Editing a minibinder against a Micromonosporaceae deaminase

A histidine on one of the target's loops was the most distinctive residue of the site, surrounded in the starting model by two phenylalanines, an alanine and an aspartate from the binder. The target was a deaminase from Micromonosporaceae, and the binder was an 88-residue protein of three helices. All structures and binding outcomes described here were computed, and none came from an assay.

Target sequence: MGELIASMSVSLDGYIAGPGHDVSEVFAWHQAEGEGVVELAVPGGGFTLKLTEKNAAWFRRQIEEVGAILCGRGLFDMVGGWGGSHPVGAPIVCWSRGGAPEGWTDERVTFVEDLAEAVAVAKKIAGDKYVGTAGSRFVQRLLDAGLLDGVEMSVVPVVLGDGIPFFGHGTTTVHFGPPTIEAGDGVTHLTYRVRR

Starting design: DFFNFDDFDDDDDDDDGGNFRRMMRLMKRMMRYMKKHNMTYDEMVEVVKEFMKVAEKKFSDPEEVSQFMYIFYQFLEAFLADFDDKFD

Predicted structure:
């Protein structure tokens, strides 16, 4: 069974977005300019990222290791369910207490009413690959429920001073083991696993 | 249907270098409006759907649509952190 890993870009001082929900600084490494830029088309379609060669190699490896995407209903509704096809190219499992949205017919998305069951279903779909997830509030809910296995923090060398924090939406102390670390161009990737 | 993109003043910078920057400004105004007016869940979903239609009409270049929509989804993810209790 694969691990449930949340992955988000984050500022040096711990924000996934600045004031006004501005994500431009923490996603600057996805909008590379200049010599040696690679245009990476995402497997699920609809997007093309501009990355340095080093960052593109890292991103391609991460995408290949994601076997399912878990999301909450709020994000799902706001993005129109990605039209049934997540950019990563993995099947979508959506935690939704009321089941599928009225009128939803795309069988590529699996709706599960219970959160722990949604995690288990996503892990079964992913097999030996990771279940990916994101959203700072949804991540906190998974932490509080004891369902999150780890976080991948893509740390960008910027101080935002305020904004939407990666952590801190809850009051439960959670301990992690030592990280794995990989440096990119303008970003450092830290993967921490929850210590049980 | 109380949110109308024609009602927002985004015409001051017609020389601002194209539709991408105009749509980014319009997006940010939309998000401020939704937060300021304490919109319900269903109201916000409908406003976001309408914004996506406007964005598709404004761009003639598929790569511009792609780049804009990628950033837009990241803004929405951050925006939802302000409304966690409403999206269970």

The binder's third helix supplied most of the starting interface, meeting target His21, Phe27, Phe47, Leu75 and Met78. Its second helix also lay against Met78, and its tail reached target Arg137 and Arg141.

Round 1 made A78G/L80R/D88E, and predicted binding was much weaker. Binder Ala78 had rested on target His21, Leu80 had covered target Gly74, Leu75 and Met78, and Asp88 had formed a salt bridge with target Arg141. The variant could not be placed reliably. Glycine may have loosened the helix, or arginine may have suited the nonpolar patch badly.

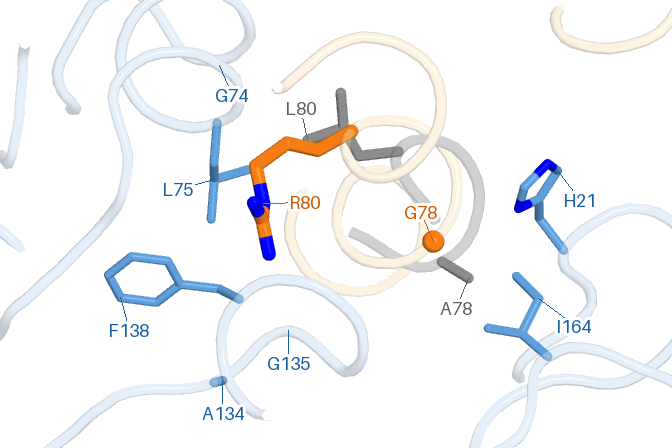
L80R and A78G are shown near target His21, Gly74 and Leu75, with old side chains gray, new ones orange and target residues blue. Each close-up shows one of several predicted models, with close polar atoms joined by dashes; the text goes by what most predictions agree on, which may be fewer bonds.

Round 2 tried I71E/A81F/D84E on the starting design and was computed to be unfavorable. Binder Glu71 hydrogen-bonded to target Gln31, where isoleucine had packed. Phe81 extended alanine's contacts to target Ser136, Pro165 and His169, and Glu84 added a salt bridge to target Arg137. However, binder Phe75 left target Asp22 and Val23, a loss that may have outweighed the gains.

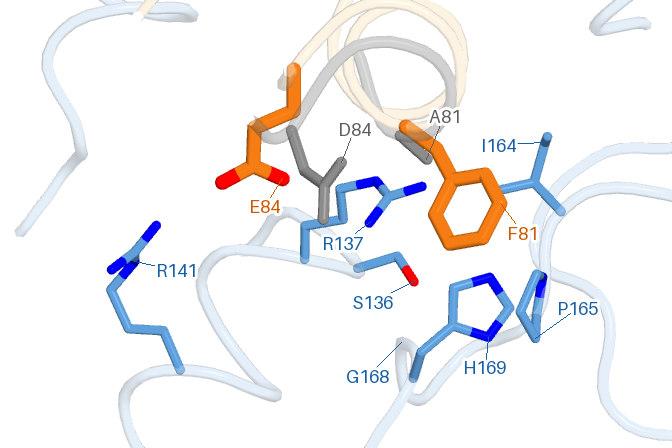
A81F and D84E are shown with target Arg137, Ile164, Pro165 and His169.

In round 3, V48I/Q67Y/E77R gave a poorer predicted binder. Ile48 stayed on target Met78, Tyr67 engaged target Gln31 and Leu49, and Arg77 touched target Ala134 as well as Leu75. The cost may have come along the third helix, where Ser66 lost its hydrogen bond to the backbone of target Thr48, and binder Met69 and Ile71 lost packing.

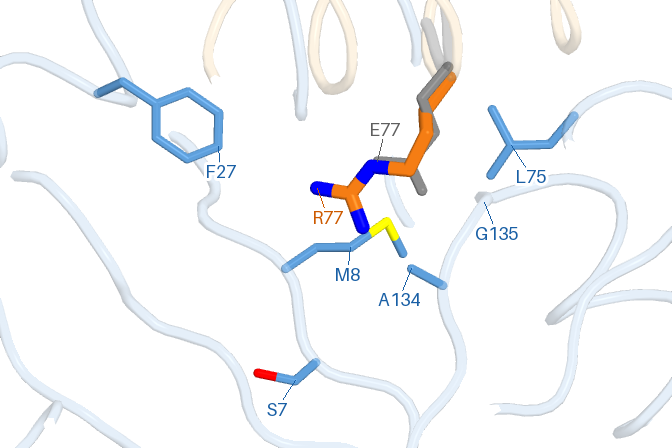
E77R is shown with target Leu75, Ala134 and Gly135.

Round 4, M44L/I71L/A81K, was predicted to impair binding greatly. Binder Met44 had only grazed target Met78, Ile71 had lain against target Gln31, and Ala81 had met target Ile164 and Arg137. No dependable pose emerged, so repulsion between the new lysine and that arginine was only a possible cause.

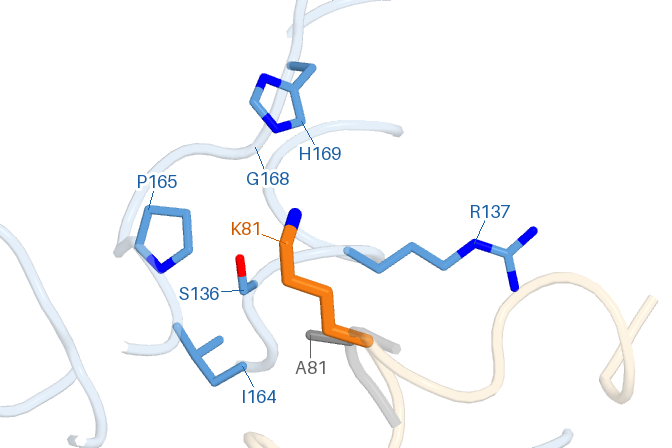
A81K is shown with target Ser136, Arg137 and Ile164.

With K28M/M31F/E63N in round 5, predicted binding was stronger, and this became the best design so far. Binder Glu63 had sat close to target Glu39, and neutral asparagine plausibly relieved the repulsion. On the first helix, Met28 packed against target Asp22 in place of lysine's salt bridge, while Phe31 just reached target His21. The three edits were carried forward together, their separate shares unknown.

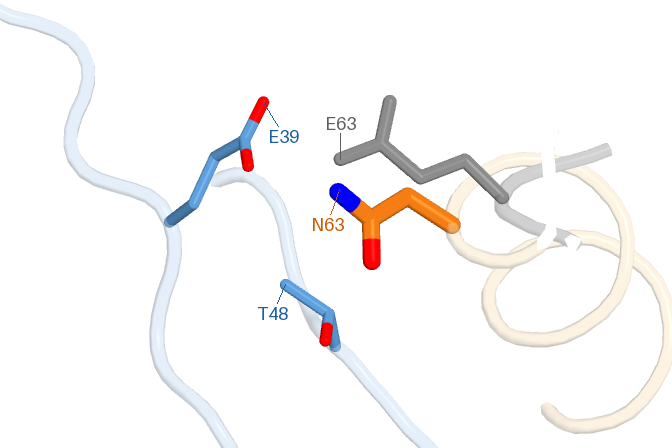
E63N is shown with target Glu39 and Thr48.

Round 6 added Y70E/L76M/F79I, which was computed to be unfavorable. Binder Glu70 kept tyrosine's hydrogen bond to target His30 but lost the packing there, and it put a charge against nonpolar target Phe47 and Leu49, probably a poor match. Met76 added target Val79, and Ile79 stayed on target His21. The whole binder also shifted, blurring the cause.

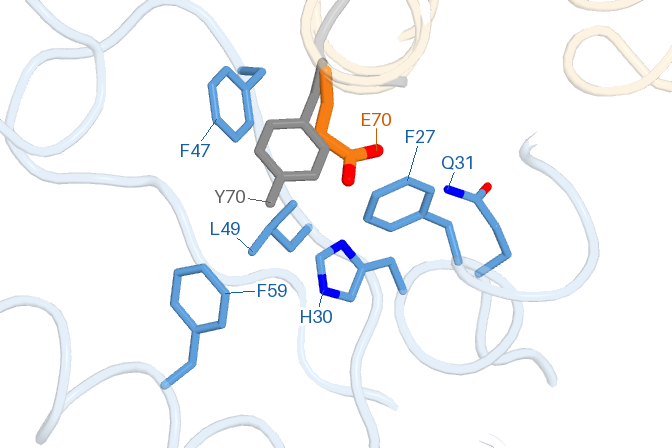
Y70E is shown with target His30, Phe47 and Leu49.

Round 7 introduced I71H/D82T/D84Y and yielded a far poorer predicted binder, with no trustworthy pose. The edits replaced an isoleucine lying on target Phe27 and Gln31, an aspartate hydrogen-bonded to target His21, and another paired with target Arg137. Any of the replacements could have contributed.

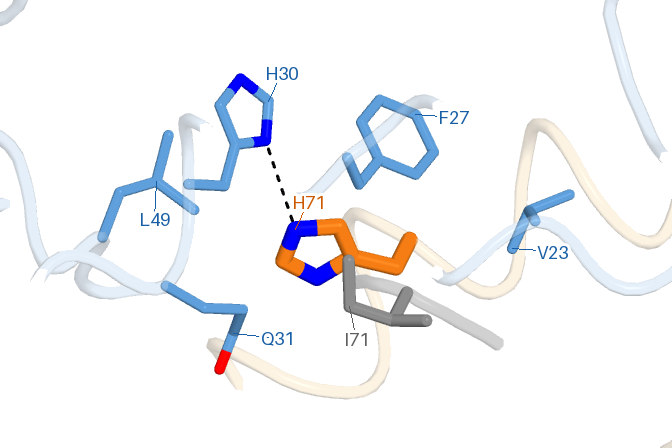
I71H is shown with target Phe27, His30 and Gln31.

In round 8, F31Y/L80Y/A81M was predicted to impair binding. Binder Tyr31 settled against target Gly20 and His21, but Tyr80 lacked leucine's contact with target Met78, and Met81 lacked alanine's with target Ile164. Binder Phe75 and Phe87 also lost contacts, suggesting that the larger side chains fitted poorly at the end of the third helix.

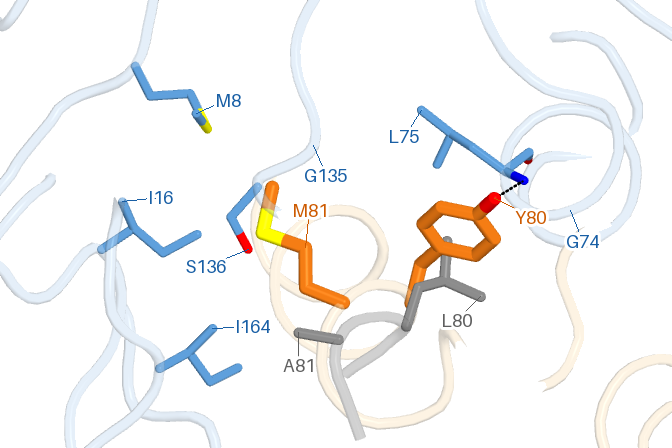
L80Y and A81M are shown with target Gly74, Leu75 and Ile164.

Round 9 made K35L/Q74H/A81W, and predicted binding weakened. Binder position 35 remained at the fringe of the site. His74 kept glutamine's contact with target Phe27 but lost Val23. Trp81 spread over target Ser136, Arg137, Ile164, Pro165 and Gly168, while binder Asp82 stopped packing against target His21. As in round 2, broader contact at position 81 came with no overall gain.

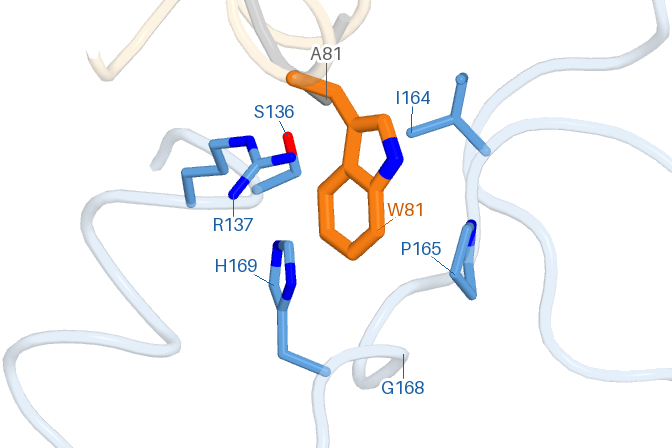
A81W is shown with target Arg137, Ile164, Pro165 and Gly168.

The round 10 edits, A78D/F79Y/D82T, were computed to be highly unfavorable. All three original binder residues had touched target His21, and the variant had no reliable placement. Making the alanine and phenylalanine more polar, or shortening the hydrogen-bonding aspartate, may have disrupted that cluster.

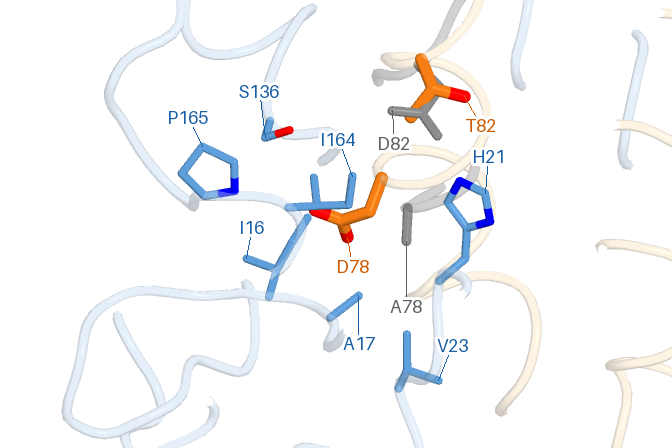
A78D and D82T are overlaid on the earlier design's pose, near target Ile16, His21 and Ile164.

Round 11 tried F20L/V45W/L80V and produced a much poorer predicted binder. Leu20 only brushed target Gln31, as phenylalanine had. Trp45 kept target Met78 and added Gly80, and Val80 retained leucine's partners. Binder Ala81 came away from target Ile164, but the contacts did not explain so large a drop.

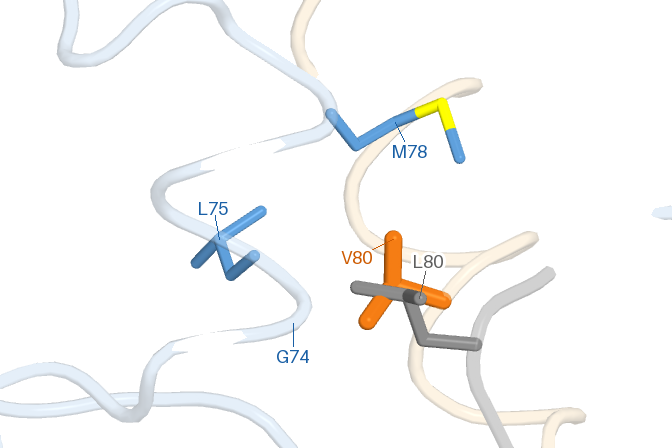
L80V is shown with target Gly74, Leu75 and Met78.

After Q74W/F75L/F79E in round 12, predicted binding was weaker. Binder Trp74 kept target Phe27 but lost Val23, the new leucine lost phenylalanine's contact with target Asp22, and Glu79 gained a hydrogen bond to target His21. The pose moved and binder Leu80 left target Gly74 and Leu75, which may have cost more than the new bond supplied.

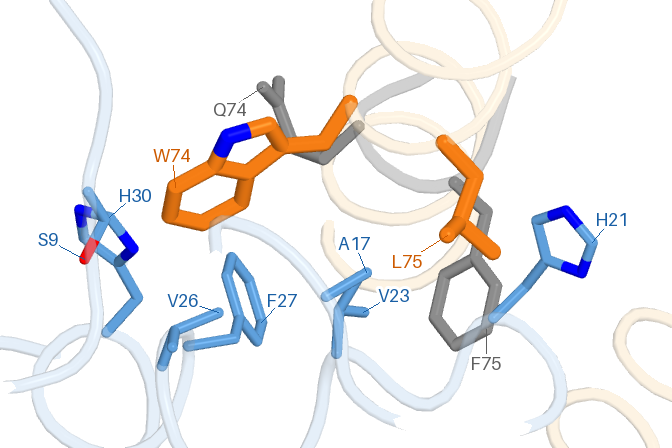
F75L and Q74W are shown with target His21, Val23 and Phe27.

Round 13, S66M/F75E/F79Q, was predicted to impair binding severely, leaving the binder's position uncertain. Ser66 had hydrogen-bonded to the target backbone from Gly46 to Thr48, using a hydroxyl that methionine lacks. Both phenylalanines had lain against target His21, so the edits probably disturbed two separate anchors.

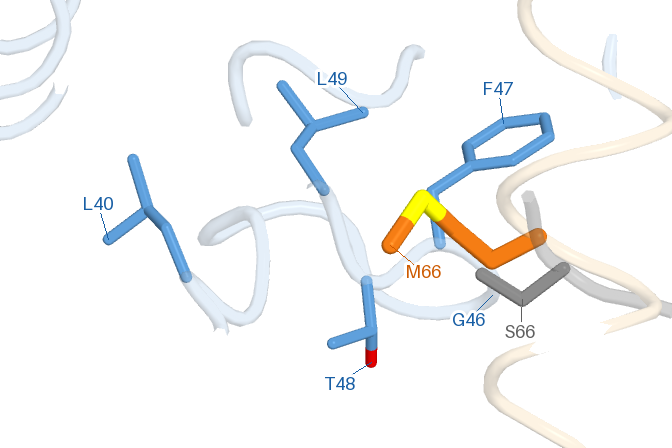
S66M is overlaid on the earlier design's pose, near target Gly46, Phe47 and Thr48.

Round 14 combined F75L/L76M/A78E, and predicted binding was far weaker. Binder Phe75 had spanned target His21 to Val23, Leu76 had met target Met78, and Ala78 had met target His21. No pose could be trusted, as with both earlier variants that replaced Ala78. This suggested a need for a small, helix-forming residue there, although that edit was never made alone.

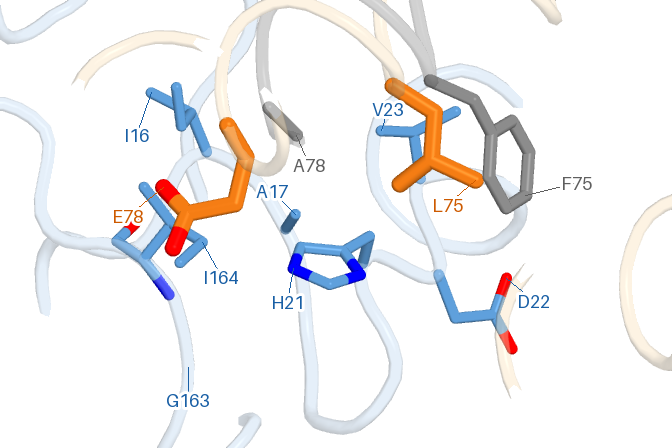
A78E and F75L are overlaid on the earlier design's pose, near target Ile16, His21 and Val23.

In round 15, V48S/E77Q/D84P was computed to be strongly favorable, and the edits were kept. Binder Ser48 preserved valine's packing against target Met78 and added a hydrogen bond to its backbone. Its second-helix neighbors Met44, Val45 and Met52 gained contacts with target Met78, Asp77 and Val79, respectively. Binder Gln77 kept target Leu75 and reached Gly135, perhaps suiting that uncharged surface better than glutamate or arginine. Pro84 stayed against target Arg137 without the salt bridge and may have stiffened the tail. No single edit could be credited.

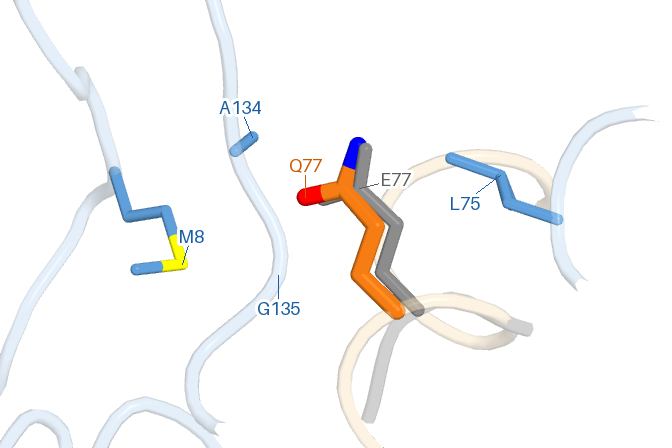
E77Q is shown with target Met8, Leu75, Ala134 and Gly135.

The best design overall carried K28M/M31F/V48S/E63N/E77Q/D84P. It was a far better predicted binder than the start, with a confidently modelled interface.

Final design: DFFNFDDFDDDDDDDDGGNFRRMMRLMMRMFRYMKKHNMTYDEMVEVSKEFMKVAEKKFSDPNEVSQFMYIFYQFLQAFLADFPDKFD

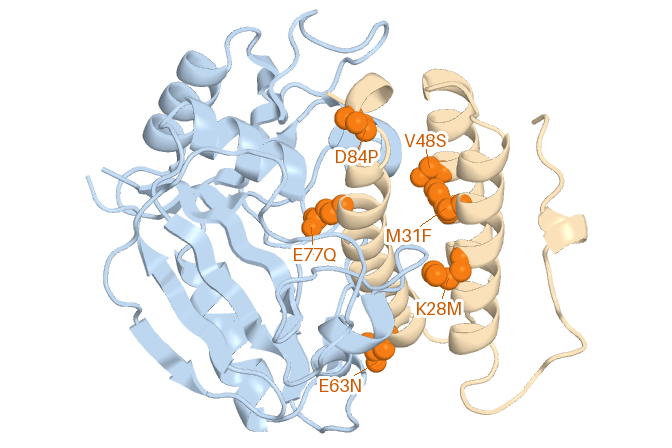
The final complex is shown with the target pale blue, the binder pale orange and side chains that differ from the start as orange spheres.

The predictions favored keeping the third helix's packing face, though every preference was inferred from grouped edits. Around target His21, that meant aromatic Phe75 and Phe79 and hydrogen-bonding Asp82. Alanine suited binder positions 78 and 81, the former ending against target Ile16 and Ile164 and the latter against target Arg137. Binder Leu76 and Leu80 supplied nonpolar cover for target Met78, and binder Ile71 and Gln74 met target Phe27. The rings of binder Tyr70 and the unedited Tyr73 lay on target His30 and Phe47, respectively, beside Ser66, whose small hydroxyl side chain reached the target backbone.

The predictions also favored a small hydrogen-bonding residue at binder position 48, neutral amides at 63 and 77, and proline at 84. Salt bridges from positions 28 and 84 were dispensable in those combinations. They argued against bulk at 81, glycine or acids at 78, charge at 70 or 80, and replacing the phenylalanines beside target His21, even when a new side chain offered extra contacts.